Minibinder variants against an RNA 2',3'-cyclic phosphodiesterase

The target is RNA 2',3'-cyclic phosphodiesterase from Fretibacterium: MPDVEDRIRAFVAVLPPESVARDMERLLDRLRPLARCRWVTQAQLHVTLRFLGELPPSAVDRVRLGLAEVNVEPFEIELNRAGAFPNLDRPRALWLAGDRGMTELTDLARRVDDALFALGIAREERPFKPHLTLARSDGSPPPPALLEAFRSVPSFSWSCAGFSLMRSRLMPGGAVYTKL

The starting minibinder is: MSEDEKLFRYYLRVLLGRLSPEEFYAVFNDMKDEAKKGNESLKELVKLLDEVYDPDEPPVTPEIEEEMLEILADPEIRKIFKEIMRKHGIKVQ

Structure prediction before any mutation:
């Protein structure tokens, strides 16, 4: 019997420390009443380095061990700019990004992809765009209050010293992420 | 598989697996604009794309790809979809 429940949707991510995630949750609390979007929860905050798709459970240990070979010299990440994909005129995803640490994140994503490729996992074909998603939107123009808030988001900074292999499960209340 | 079916499967794989979020959403928004003209099957394709696409996670199971290909069997929708792919420089090679 094929068993879709046995497949594991996995991704590799940098997670903000708890204190920074709480600061971001305070920002989300101010943003949520400004627009009807699918806002993320605090537990969902992350920067994706690589999406793996669906893995057989038997591959998880091999992937974890291969990723352990990727060393991370600590670097500072600063997220201090809000934006949207594709743009703020017709937004589908609302996010935080920055400049400090983005080159290091891009290099880390490349090294993660190299390590996975050495295990026989196909290369990521999408361009890497480091960002932390805040919400998903339907393309309606943002209300002026949201645009104003986006011009003055706080700065969020932390020392990144590693990454996590994550599982994504779609549950009735939304996506739930757990560490593998 | 027909030549048309191979072509539209290729287009879906590029759209969902090879474009940046900016590129995907630019194509998606054009499709949404065309769907507003009243084609109910195109509205369904747009709904499926919206439900499955995530800039952080590539979304597609084989079942959903096949559902999209069934909608893309309609020649009118194929014409619209191909024009949008061409507008955004998505080429078959």
């Amino acid at each position: 019997m094929p068993d879709v429940e046995d497949r594991i949707r996995a991704f590799v991510a940098v997670l903000p420390p708890e204190s920074v995630a709480r600061d971001m949750e305070r920002l989300l609390d101010r943003l949520r009443p400004l627009a009807r979007c699918r806002w993320v929860t605090q537990a969902q905050l992350h920067v994706t380095l690589r999406f793996l798709g669906e893995l057989p459970p038997s591959a998880v240990d091999r992937v974890r061990l291969g990723l352990a070979e990727v060393n991370v010299e600590p670097f500072e990440i600063e997220l201090n700019r809000a934006g949207a994909f594709p743009n703020l005129d017709r937004p589908r995803a609302l996010w935080l990004a920055g400049d400090r640490g983005m080159t290091e994140l891009t290099d880390l994503a490349r090294r993660v992809d190299d390590a996975l490729f050495a295990l026989g996992i196909a290369r990521e074909e999408r361009p890497f765009k480091p960002h932390l998603t805040l919400a998903r939107s339907d393309g309606s123009p943002p209300p002026p209050a949201l645009l104003e808030a986006f011009r003055s988001v706080p700065s969020f900074s932390w020392s990144c010293a590693g990454f996590s292999l994550m599982r994504s499960r779609l549950m009735p209340g939304g996506a739930v992420y757990t560490k593998l | 598989m027909s030549e048309d079916e191979k072509l539209f499967r290729y287009y879906l794989r590029v759209l969902l697996g090879r474009l940046s979020p900016e590129e995907f959403y630019a194509v998606f928004n054009d499709m949404k604009d065309e769907a507003k003209k009243g084609n109910e099957s195109l509205k369904e394709l747009v709904k499926l794309l919206d439900e499955v696409y995530d800039p952080d996670e590539p979304p597609v199971t084989p079942e959903i790809e096949e559902e999209m290909l069934e909608i893309l069997a309609d020649p009118e929708i194929r014409k619209i979809f191909k024009e949008i792919m061409r507008k955004h420089g998505i080429k078959v090679q």

All structures and binding outcomes here are predicted rather than measured.

Q: What does K37M+P58I+V60K do to the starting design?

A: Computed binding goes down sharply, and no reliable complex emerges. Of these binder residues, only P58 has steady contacts, resting its ring against target F51 and R126. Replacing proline may loosen its loop, though the mutations are not tested separately.

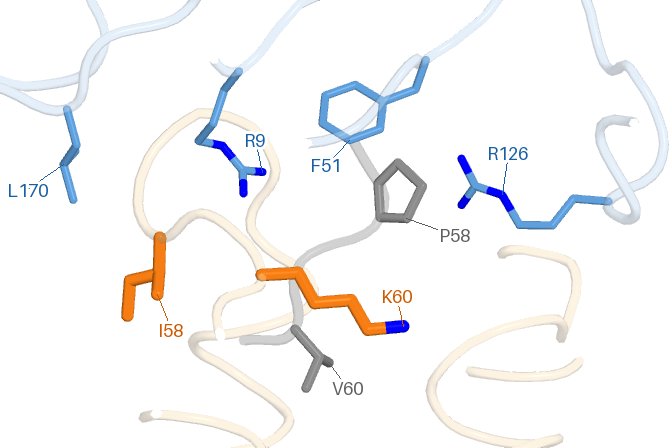
P58I and V60K overlaid on the parent pose near target R9, F51 and R126, with old side chains gray, new ones orange and target residues blue. Only one of the repeated predictions is pictured each time, with dashes for its possible hydrogen bonds; the text goes by what most predictions agree on, which may be fewer bonds.

Q: How does L19G+E22L+D56N fare?

A: It ranks far lower, without a dependable pose. In the parent sequence, E22 pairs with target K129, while D56 pairs with target R136 and hydrogen-bonds to H131 and T133. Both negative charges disappear, and glycine may slacken the loop at the peripheral binder position 19.

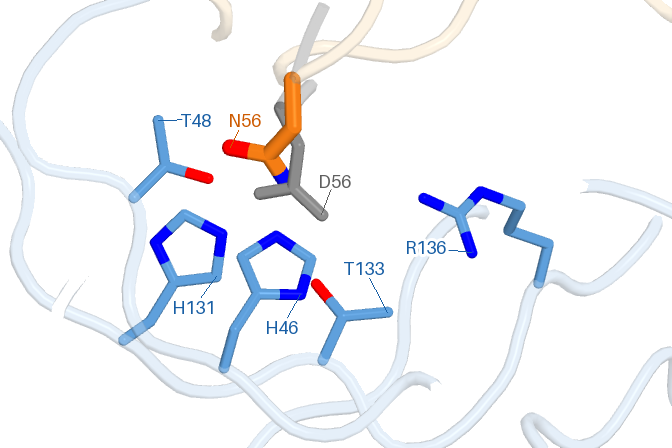
D56N overlaid on the parent pose near target H131, T133 and R136.

Q: What follows from G17Y+Y25I?

A: The pair is predicted to be strongly deleterious, and its placement is uncertain. Binder G17 skims target E124, E125 and R126, where tyrosine may not fit. Isoleucine may also fail to match the aromatic packing of binder Y25 against target P86 and R92.

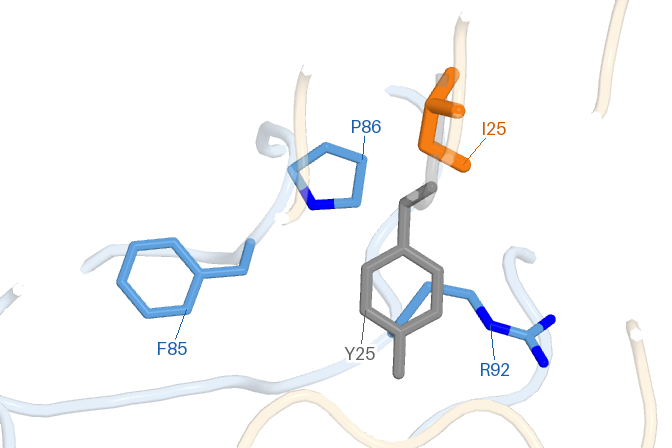
Y25I with target F85, P86 and R92.

Q: Where does L19W+E22I+D54Q rank?

A: Far lower, with no trustworthy pose. It removes the charges that link binder E22 to target K129 and binder D54 to target R136. It also enlarges binder L19, which only brushes target R126 and P127.

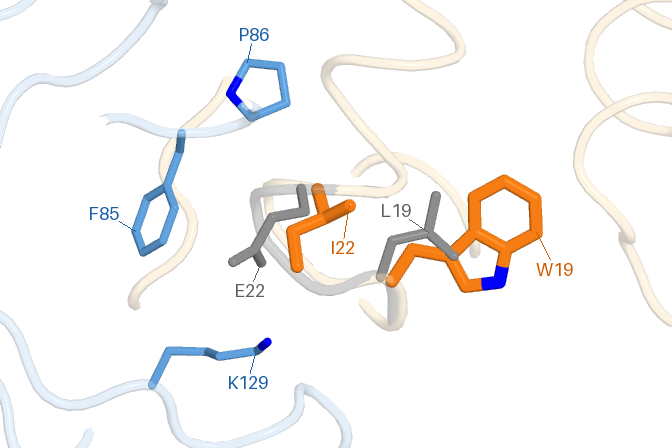
E22I and L19W overlaid on the parent pose near target F85, P86 and K129.

Q: What is expected of E22A+P58E?

A: A much weaker binder is expected, and its position is unresolved. Alanine cannot keep the salt bridge to target K129 and offers less surface to F85 and P86. Glutamate may be a poor substitute for proline against target F51.

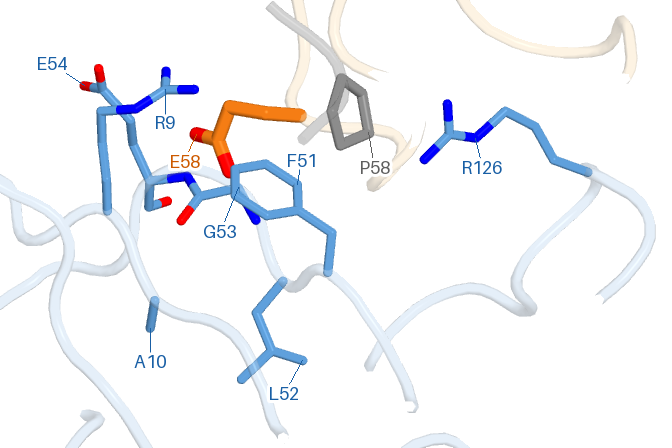
P58E overlaid on the parent pose near target R9, F51 and R126.

Q: How does R18I+P58I compare with the parent sequence?

A: It comes out far behind in the prediction. Binder R18, in the first helix, gives up the charge that pairs with target E125, and the proline against target F51 goes too. Without a reliable complex, the cause stays open.

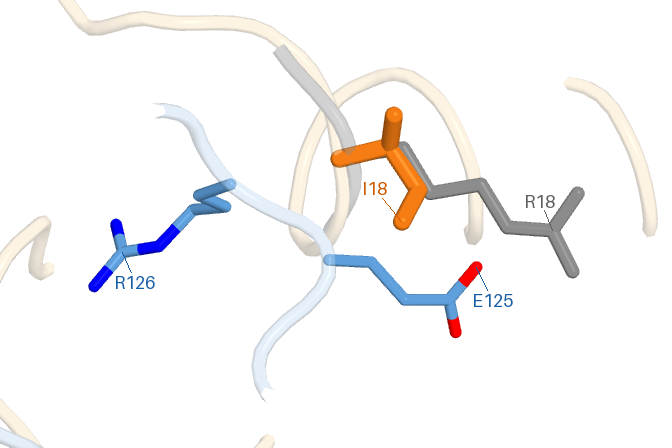
R18I overlaid on the parent pose near target E125 and R126.

Q: What happens with the loop mutations Y53H+E57V?

A: Computed binding goes down, and the pose is uncertain. Binder Y53 only grazes target R126, but E57 pairs with target R9, lies against F51 and hydrogen-bonds to S168. A valine side chain can make neither polar interaction.

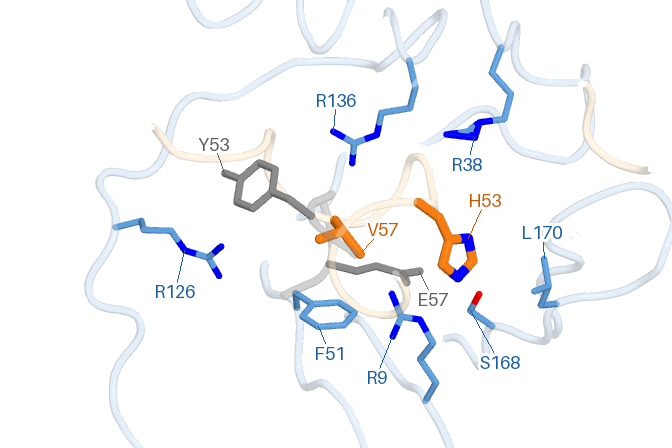
E57V and Y53H with target R9, F51, R126 and S168.

Q: What does E22K+Y53W do?

A: This step ranks far lower and yields no convincing complex. Lysine would put a positive charge beside target K129, plausibly turning attraction into repulsion, while tryptophan adds bulk near target R126.

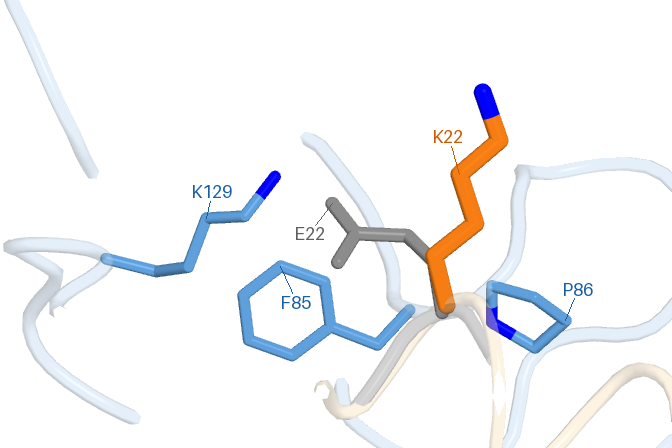
E22K overlaid on the parent pose near target F85, P86 and K129.

Q: How does R18D+E22Y+D56N come out?

A: Far behind in the prediction, with its new contacts unknown. The original residues form salt bridges with target E125, K129 and R136 respectively. No replacement keeps the matching charge, which may explain the drop.

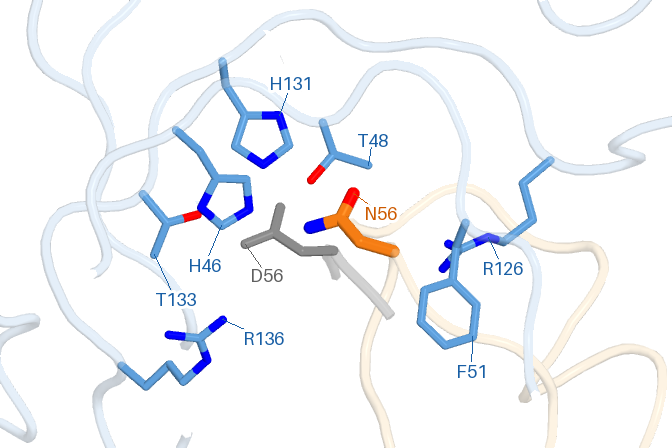
D56N overlaid on the parent pose near target H131, T133 and R136.

Q: What is the effect of A26I+E57S?

A: It is predicted to be highly deleterious, leaving no settled pose. Binder A26 has no steady contact to lose. Serine, short and neutral, probably cannot replace binder E57 against target R9 and F51.

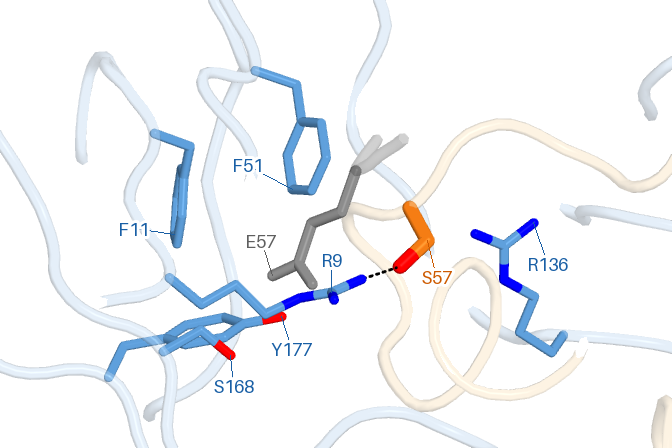
E57S with target R9, F51 and S168.

Q: Where does V14L+P58I land?

A: It ranks far lower and cannot be placed reliably. Binder V14 has no lasting target contact, whereas P58 lies against target F51 and R126. The contacts do not settle which mutation matters.

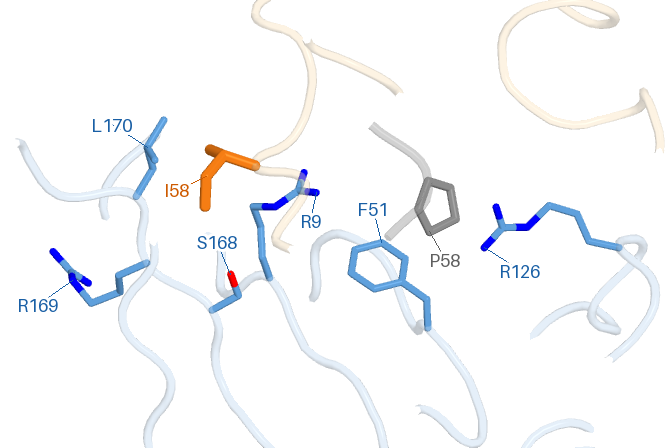
P58I overlaid on the parent pose near target R9, F51 and R126.

Q: And K32E+P58I?

A: Computed binding goes up greatly, and this becomes the parent sequence. Binder K32, in the second helix, sits near the like charge of target R92, whereas E32 forms salt bridges with target R90 and R92. Binder I58 only grazes target F51, and binder S20 gains packing against target K129. Turning repulsion into attraction is a plausible explanation, although neither mutation is tested alone.

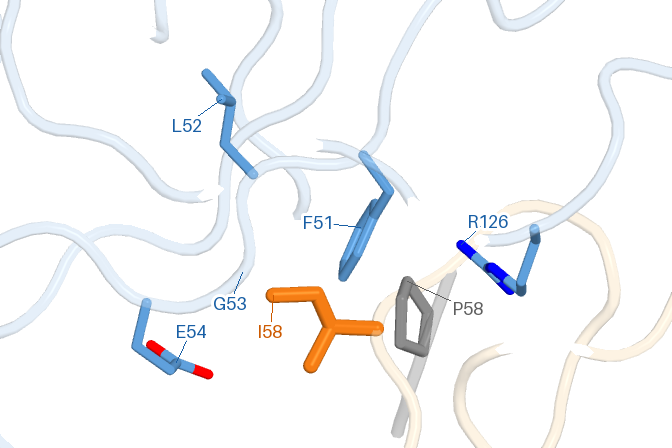
P58I with target F51 and R126.

Q: How does Y25F+N29E+I58L fare against this parent sequence?

A: It is expected to be a weaker binder. Binder F25 keeps target P86 and R92 but loses F85. Binder E29 gains a salt bridge to target R90 but gives up the hydrogen bond to R92. Binder L58 shifts to target R126, and S20 leaves target K129. Evidently an added salt bridge does not guarantee a gain.

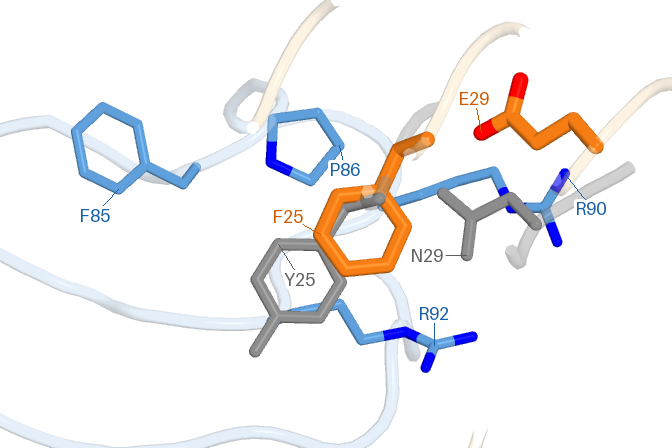
Y25F and N29E with target F85, P86, R90 and R92.

Q: What comes of E32Y+D54E?

A: Computed binding falls steeply, with no dependable pose. Tyrosine removes the charge facing target R90 and R92. Binder position 54 stays acidic, but its longer side chain may fit target R136 less well.

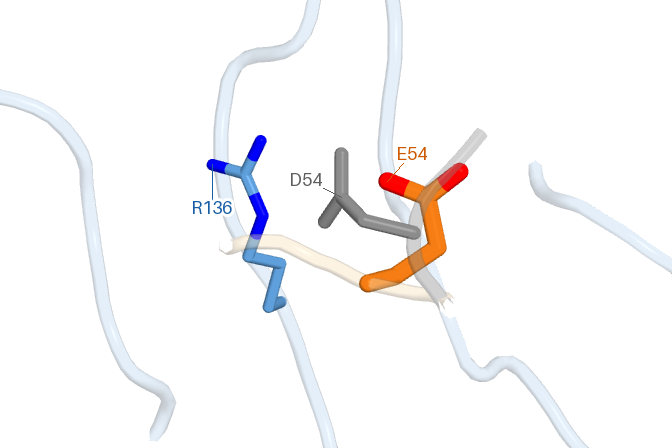
D54E overlaid on the parent pose near target R136.

Q: Where does R18V+D56N rank?

A: Lower. Binder V18 loses the salt bridge to target E125 and only brushes that loop. Binder N56 rests against target T48, without the aspartate's bonds to H131, T133 and R136. Either loss could contribute.

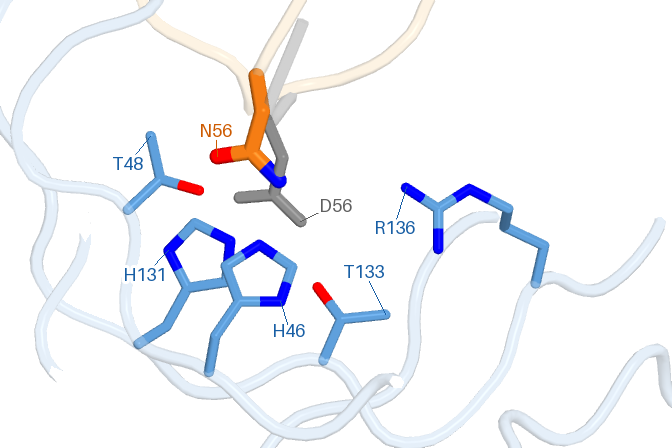
D56N with target T48, H131, T133 and R136.

Q: What does R18E+A26K+P59N do?

A: It comes out ahead in the prediction, and all three mutations are carried forward. Binder E18 loses the salt bridge to target E125, so that pairing appears dispensable. Binder K26 lies against target P86, which alanine hardly reaches, and binder N59 makes light contact with target R9 and F51. The step does not separate their contributions.

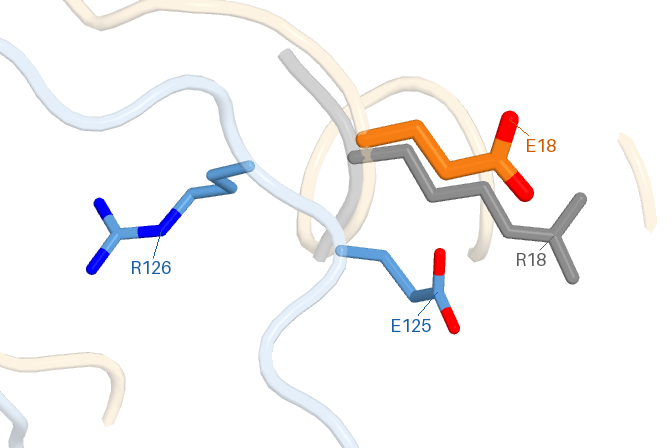
R18E with target E125 and R126.

Q: How does K6E+F8A compare?

A: It is predicted to be beneficial and is kept. Neither first-helix position has steady target contact before or after, so direct contacts do not explain the result. Elsewhere, binder N29 gains a backbone hydrogen bond to target R90, and binder N59 settles against target R9. A more negative charge or altered helix packing might be responsible.

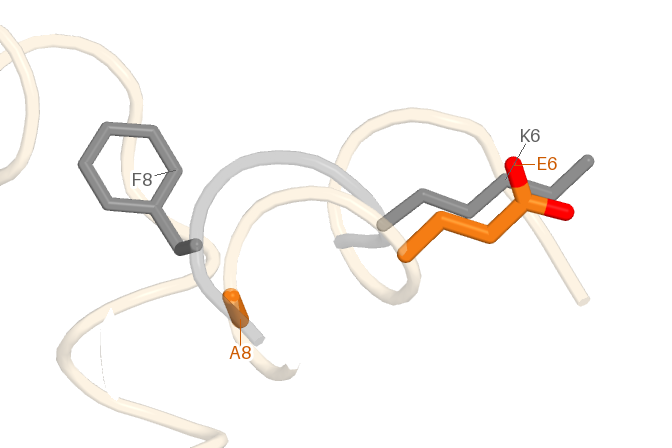
K6E and F8A, with no target residue near enough to draw.

The best design overall ranks far higher than the start, has a confidently predicted interface and carries K6E+F8A+R18E+A26K+K32E+P58I+P59N. Its sequence is: MSEDEELARYYLRVLLGELSPEEFYKVFNDMEDEAKKGNESLKELVKLLDEVYDPDEINVTPEIEEEMLEILADPEIRKIFKEIMRKHGIKVQ

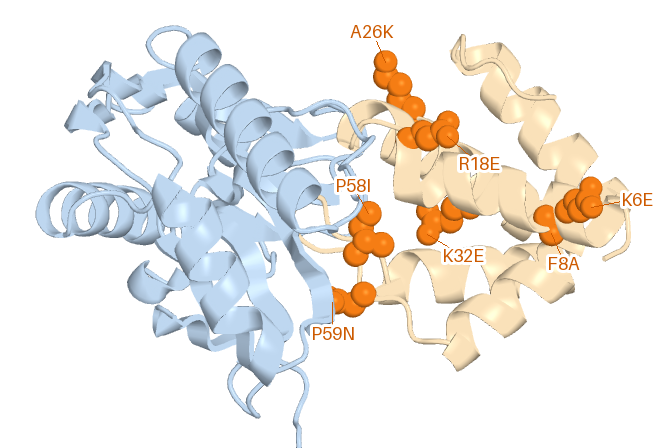
The final complex, with the target pale blue, the binder pale orange and side chains that differ from the start as orange spheres.

The predictions favor a binder that meets this target's arginines with acidic side chains and covers the neighboring nonpolar rings. On the second helix, that means E32 facing target R90 and R92, D33 facing R90, and a neutral amide at N29 hydrogen-bonding to both. Binder P21 and Y25 supply rings against target F85, binder F28 lies against target R92, and binder E22, Y25 and K26 cover target P86. Just before this helix, the small binder residues G17 and S20 fit against the target loop spanning R126 to K129.

In the binder's later loop, the favored residues are D54 for a salt bridge to target R136, P55 against target F85, and D56 for hydrogen bonds to target T48, H131 and T133. Binder E57 and I58 rest on target F51 and R126 respectively, and binder N59 hydrogen-bonds to target R9.

The predictions argue against a positive charge at binder position 32, bulk at 17, and replacing E22, Y25, D54, D56 or E57. Each of these cautions is an inference from mutations made in combination.